The starting design is an antibody Fv set against the helices and strands of a winged helix-turn-helix domain-containing protein from Nitrosomonadales.

Target: MEKIKPISQRLRLLELVRLQPFTTLDARRMGIMNPAQRISELCKQGHPIDTIKTWRTDERGHAHYVAMYVWNPQQKRQGELWN

Starting design: VH: QVQLVQSGAEVKKPGASVKVSCKASGYNITDYWLSWVRQAPGQGLEWMGVIYPDGSTTYAQKLQGRVTMTTDTSTSTAYMELRSLRSDDTAVYYCARPFSGPRGVWGQGTTVTVSS VL: DIQMTQSPSSLSASVGDRVTITCRASEDVSGFLSWYQQKPGKAPKLLIYAVKYLATGVPSRFSGSGSGTDFTLTISSLQPEDFATYYCQQNGYRSTFGQGTKLEIK

The prefixes H: and L: mark the antibody's heavy and light chains, each numbered sequentially, and unprefixed residues belong to the target. All structures and binding effects here are predicted by computation, with no experimental measurements.

The heavy chain covers the helices. CDR-H1 reaches R12, E15 and L16, CDR-H2 gathers around D26 and R29, and CDR-H3 lies over L19. The light chain covers the strands, with L:F32 against T54, R56 and M68, and L:Y49 and L:Y53 against V70. Each mutant is built on, and compared with, the template, meaning the best design so far.

In CDR-L3, L:Y93 lies along T57, D58 and E59 and hydrogen-bonds to the E59 backbone. What happens when L:Y93F removes its hydroxyl? Computed binding is essentially unchanged, and the template stays. Phenylalanine loses the bond but covers the same residues, so the hydroxyl seems to add little.

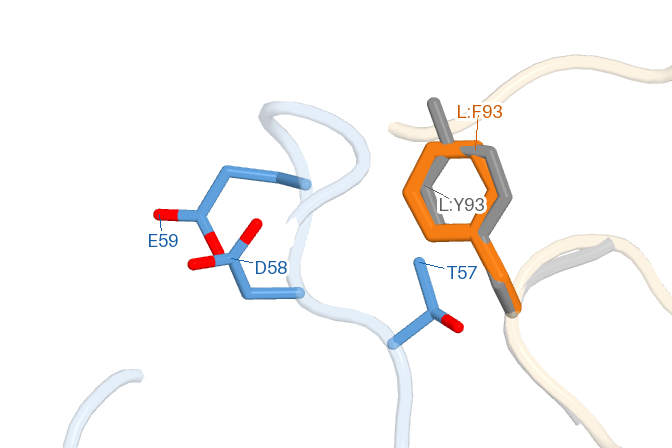
L:Y93F beside T57, D58 and E59, with the old side chain gray, the new one orange and target residues blue. Throughout, dashed lines are the polar contacts of just the one model drawn; a bond that most other predictions lack is treated as absent in the text.

H:P98 in CDR-H3 rests against L16, L19 and Q20. How does H:P98G fare? It is predicted to bind far more tightly and becomes the template. Glycine only grazes L19 and Q20, but H:R97 now meets L19 and H:R103 meets R18, despite their like charges. The H:D31 salt bridge to R12 and the H:S100 contact with L19 are lost. Removing proline's constraint probably lets the loop settle more favorably against the helix.

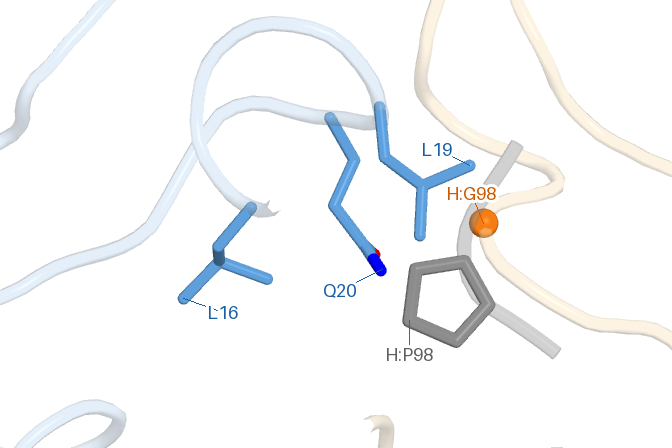
H:P98G with target residues L16, L19 and Q20.

H:D54 in CDR-H2 touches R29, and their backbones share a hydrogen bond. What does the uncharged amide of H:D54N do? The prediction hardly moves, and the swap is not kept. Asparagine preserves both interactions, suggesting that a negative charge is unnecessary here.

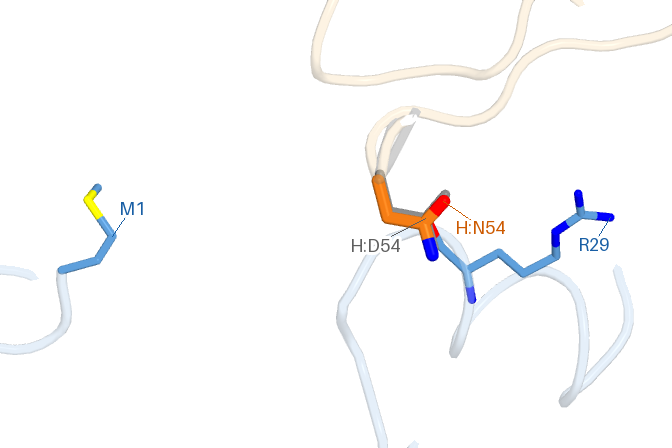
H:D54N with target residues M1 and R29.

Another CDR-H3 proline, H:P102, skims R18, L19 and Q20. What follows from H:P102G? Computed binding goes down, so the proline stays. Glycine retains only a faint touch on L19, while H:F99 gains contacts with Q20 and D26. This proline may hold a useful loop shape, which would explain why added flexibility has opposite effects at H:98 and H:102.

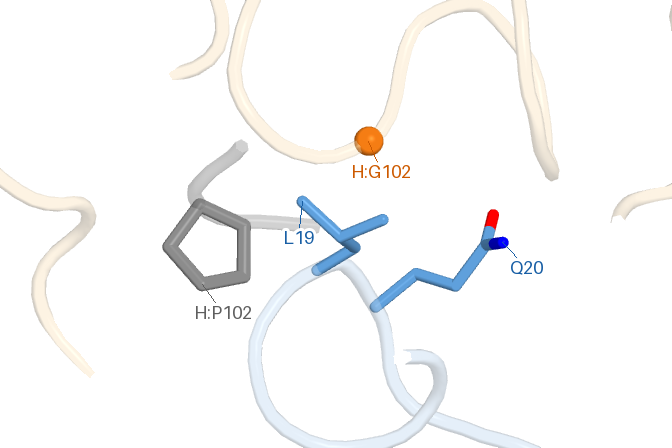
H:P102G near L19 and Q20, with the old binder overlaid on the new pose.

H:W33 in CDR-H1 spans L16, Q20, F22, D26 and M30 and hydrogen-bonds to Q20. What is the effect of H:W33G? It is predicted to destabilize the complex greatly and is discarded. Glycine makes no lasting contact, H:Y52 loses D26, and H:P53 loses M30, although H:P102 gains L19. Leaving this site with neither a side chain nor backbone restraint probably unsettles the neighboring loop too.

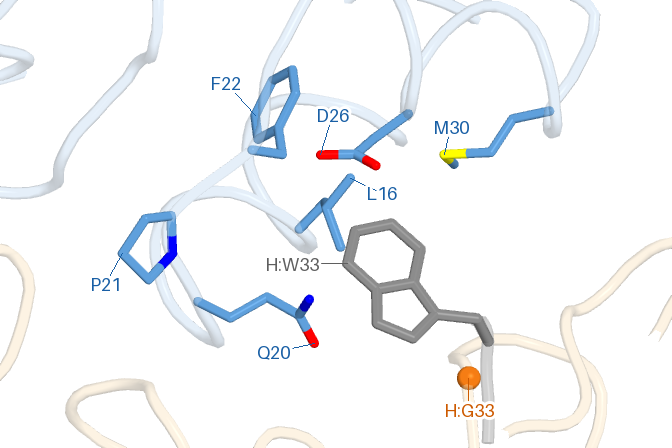
H:W33G with target residues L16, Q20, P21, F22, D26 and M30.

H:S100 in CDR-H3 brushes Q20 and P21, while the framework residue L:Y49 lies against P21 and V70 and hydrogen-bonds to the W71 backbone. Where does H:S100F + L:Y49M land? It comes out behind in the prediction and is dropped. The phenylalanine finds no stable partner, and methionine keeps only P21. Losing tyrosine's ring and hydroxyl is a plausible cost, though either swap could be responsible.

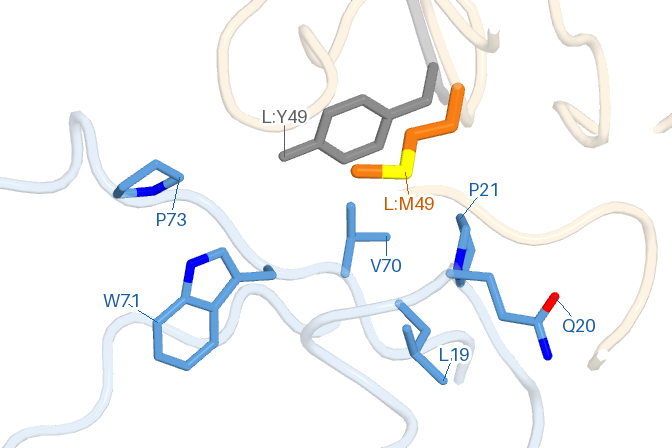
L:Y49M with target residues L19, Q20, P21, V70, W71 and P73.

H:R103 in CDR-H3 touches L19 and the similarly charged R18, and L:Y93 still lines T57 through E59. What about H:R103G + L:Y93L? The prediction is about level, leaving the template in place. Glycine forms backbone hydrogen bonds with R18 and L19, while leucine keeps D58 and E59 but loses T57. Backbone bonds to R29 and R56 disappear elsewhere, so gains and losses may cancel.

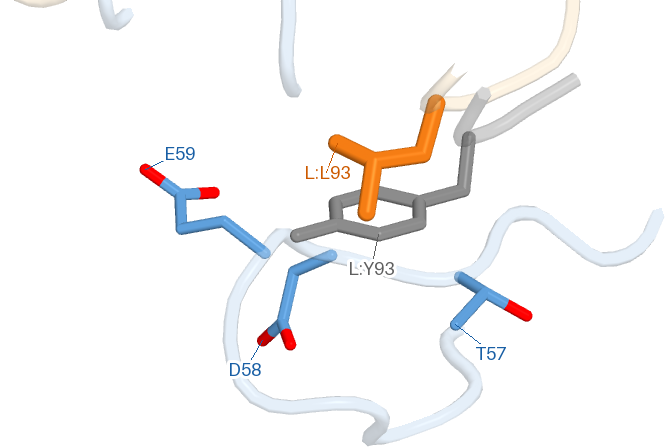
L:Y93L with target residues T57, D58 and E59.

L:G31 in CDR-L1 just reaches M68, and L:G92 in CDR-L3 bonds to R56 through its backbone. What comes of L:G31K + L:G92N? The pair is predicted to stabilize the complex, and both swaps enter the template. Lysine leans on I52. Asparagine keeps the R56 bond and adds hydrogen bonds to the side chain and backbone of T57, while L:Y93 gains G61. Both new side chains appear to use surface that glycine left free, but their shares cannot be separated.

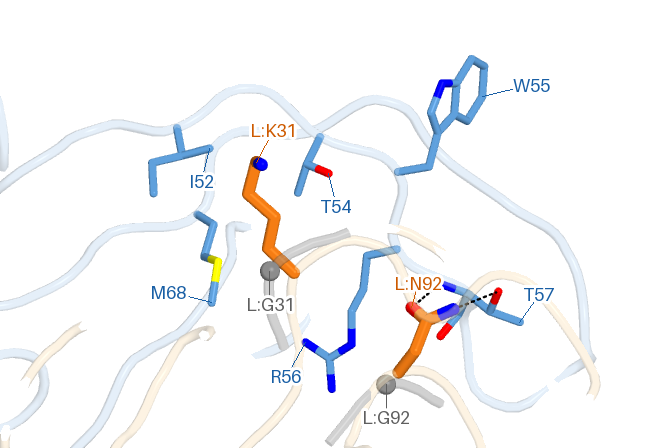
L:G31K + L:G92N with target residues I52, T54, W55, R56, T57 and M68.

H:W33 still covers L16, Q20, D26 and M30, whereas H:F99 in CDR-H3 has only a glancing contact with Q20. How does H:W33P + H:F99T compare? Computed binding goes up, and this mutant becomes the template. Proline touches only L16, and threonine grazes L19. Nearby, H:R97 gains a salt bridge to E15, H:Y32 meets R12, and H:S100 meets Q20.

Tryptophan is therefore replaceable in this combination. Proline may supply a restraint and a small nonpolar surface that glycine lacks, or the threonine may make up for the lost ring.

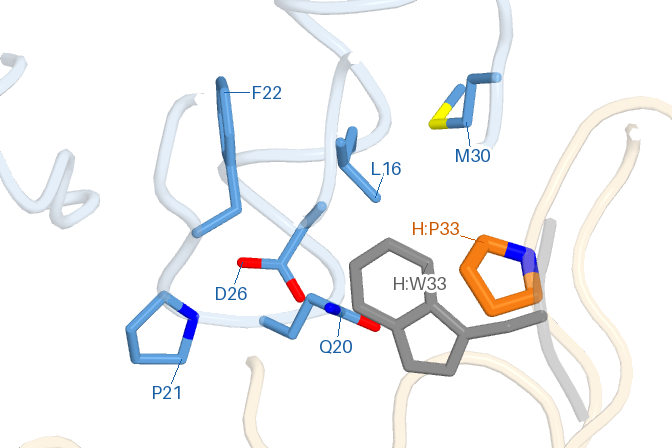
H:W33P with target residues L16, Q20, P21, F22, D26 and M30.

H:D31 in CDR-H1 now holds R12 through a backbone hydrogen bond. What does H:D31F change? Predicted binding stays about the same, as does the template. The ring settles against R12, apparently an even exchange for the polar contact.

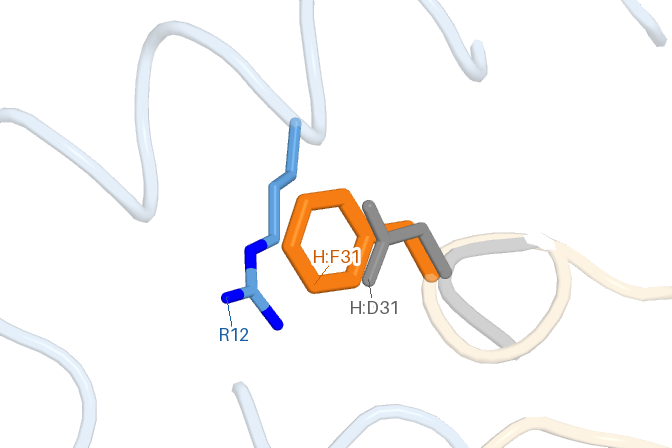
H:D31F beside target residue R12.

H:P102 now lies against R18 and W71, and L:N92 bonds to R56 and T57. What is the result of H:P102L + L:N92E? The mutant is predicted to bind more weakly and is set aside. Glutamate preserves those hydrogen bonds, but leucine moves to Q20 and H:Y32 loses L16 and L19. Together with H:P102G, this points toward the missing proline, although glutamate's charge or length could also matter.

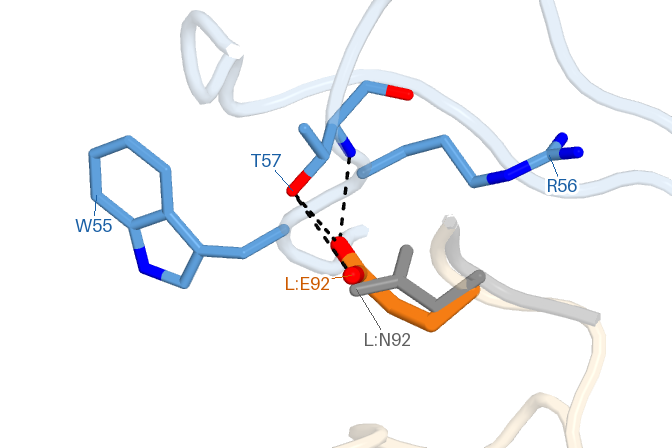
L:N92E with target residues W55, R56 and T57.

H:S56 in CDR-H2 hydrogen-bonds to R29, and L:N92 engages R56 and T57. How does H:S56T + L:N92S turn out? Computed binding goes down, and neither swap is kept. Threonine retains the R29 bond and reaches E59, but serine keeps only the backbone bond to R56. It may be too short for T57. H:T58 also loses its bond to R29, so the cost could lie in either chain.

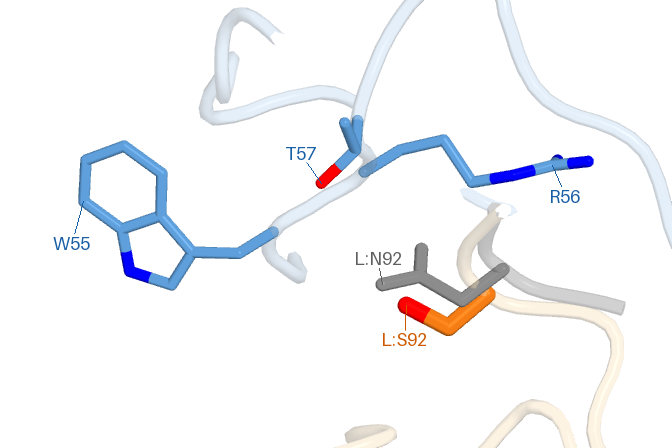
L:N92S with target residues W55, R56 and T57.

With H:D31 still bonded to R12 through the backbone, what does H:D31Q do? It finishes about even in the prediction and is not adopted. Glutamine only brushes R12 and M30, and H:Y32 loses L16. As with phenylalanine, the position seems largely indifferent to its side chain.

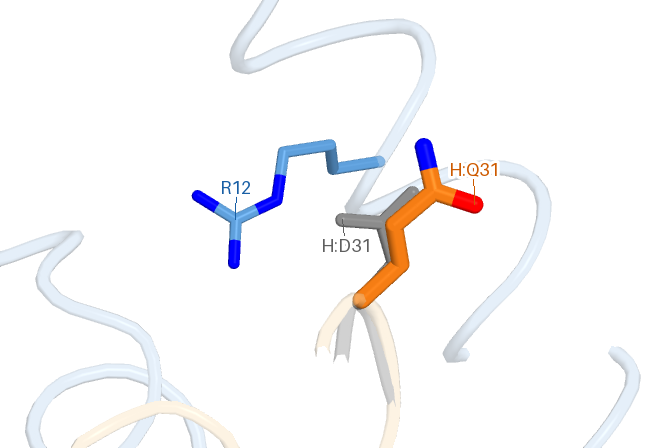
H:D31Q beside target residue R12.

L:S30 in CDR-L1 hydrogen-bonds to T54 and the W55 backbone. L:Y53 in CDR-L2 bonds to D50 and also touches I52, V70 and N72. What happens with L:S30K + L:Y53F? The mutant comes out far behind in the prediction, and the template holds. Lysine merely rests on W55, phenylalanine keeps only V70 and N72, and L:N92 loses a bond to T57. The hydroxyls probably help fix the light chain on the strands, though this pair cannot show which matters more.

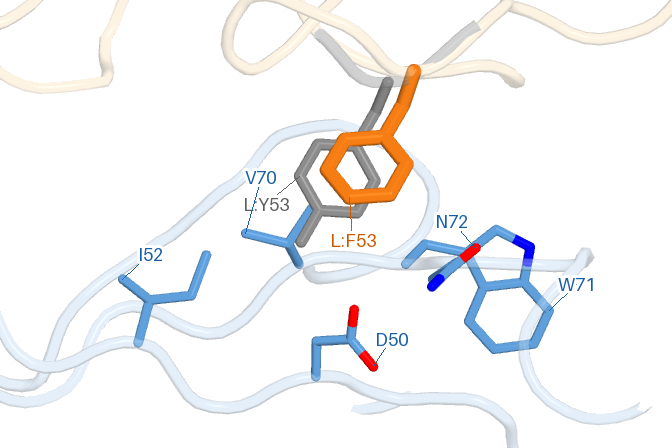
L:Y53F with target residues D50, I52, V70, W71 and N72.

H:S56 bonds to R29, while L:K31 lies across I52 and M68. What is the effect of H:S56Y + L:K31S? It is predicted to destabilize the complex and is not carried forward. Tyrosine contacts R29 and E59 without the hydrogen bond, and H:Y52 loses D26. Serine gives up I52 and only skims T54 and M68. Lysine's long aliphatic stem may suit that nonpolar patch, but the tyrosine could share the blame.

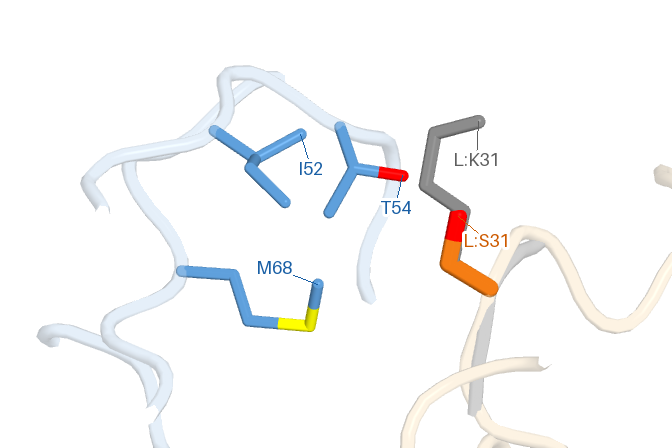
L:K31S with target residues I52, T54 and M68.

H:R103 now forms a salt bridge with E15 and a backbone bond with R18, and L:N92 still holds R56 and T57. How does H:R103Y + L:N92G fare? It is predicted to bind more weakly, so both residues stay. Tyrosine has no persistent target contact, and glycine keeps the R56 bond but loses T57. Either loss could explain the result. The earlier tolerance of H:R103G came on a template where this arginine had no salt bridge.

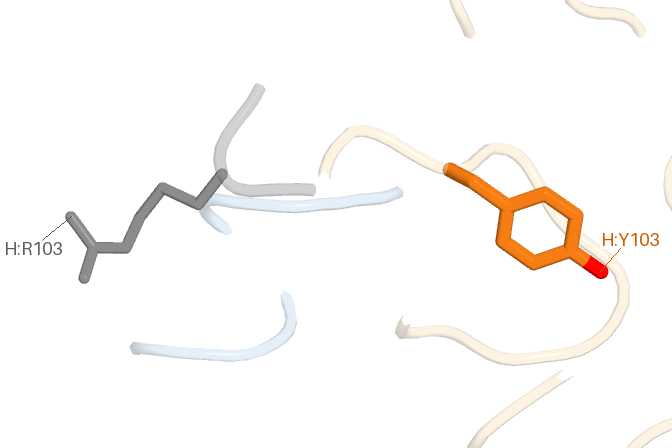
H:R103Y, with the old binder overlaid on the new pose and no target residue close enough to draw.

What happens when H:S56, hydrogen-bonded to R29, changes alone in H:S56Q? Computed binding barely shifts, and serine is retained. Glutamine touches R29 without the bond, and H:Y52 loses D26. These contacts therefore seem dispensable, which hints that the light-chain swaps caused the setbacks seen with H:S56T and H:S56Y.

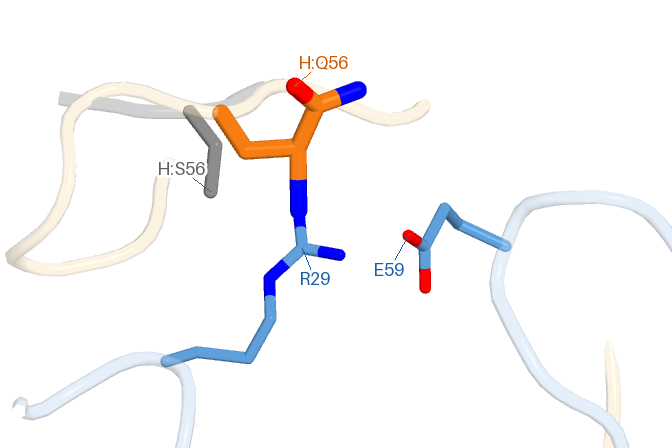
H:S56Q with target residues R29 and E59.

H:D54 still touches R29 and bonds to its backbone. What does the bulkier H:D54Y do? The prediction shows no clear change, and the template stands. Tyrosine leaves R29 for M30, which H:Y52 also reaches, so nonpolar contact may offset the lost bond.

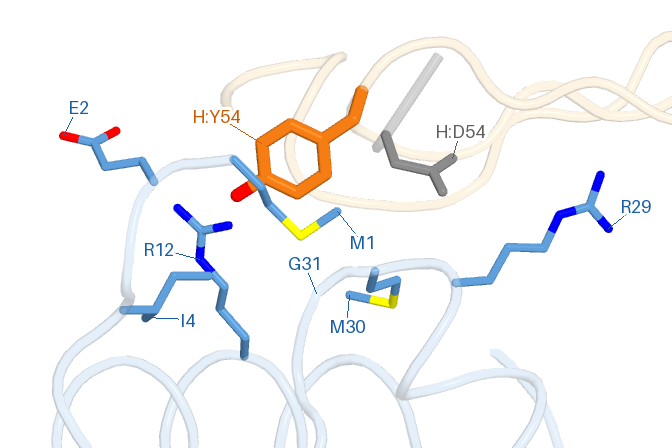
H:D54Y with target residues M1, E2, I4, R12, R29, M30 and G31.

The best design overall carries H:W33P + H:P98G + H:F99T + L:G31K + L:G92N. It is predicted to bind far more tightly than the starting design, with a confidently modelled interface.

Final design: VH: QVQLVQSGAEVKKPGASVKVSCKASGYNITDYPLSWVRQAPGQGLEWMGVIYPDGSTTYAQKLQGRVTMTTDTSTSTAYMELRSLRSDDTAVYYCARGTSGPRGVWGQGTTVTVSS VL: DIQMTQSPSSLSASVGDRVTITCRASEDVSKFLSWYQQKPGKAPKLLIYAVKYLATGVPSRFSGSGSGTDFTLTISSLQPEDFATYYCQQNNYRSTFGQGTKLEIK

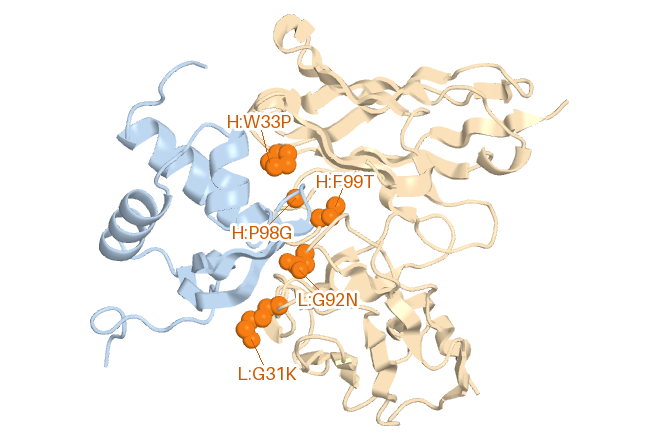
The final complex, with the target pale blue, the binder pale orange and the side chains that differ from the start as orange spheres.

On the target's helices, the predictions favor a CDR-H3 that can settle against E15, R18 and L19, with glycine at H:98 and proline at H:102. In the best design, H:R97 and H:R103 offer positive charge to E15, while H:Y32 covers L16, L19 and M30. Proline at H:33 is favored when accompanied by H:T99.

On the strands, the predictions favor hydroxyl-bearing residues at L:S30, L:Y49 and L:Y53, which bond to T54, W55, W71 and D50. They also favor a long side chain at L:31 over I52 and M68, and asparagine at L:92 for T57. These light-chain preferences all rest on paired swaps, so each is tentative.

H:31, H:54, H:56 and L:93 accept some substitutions with little predicted effect. The changes to avoid are glycine at H:33 or H:102 and, above all among the pairs, the joint loss of the L:S30 and L:Y53 hydroxyls. Aromatic rings at H:100 and H:103 find nothing to hold in the models.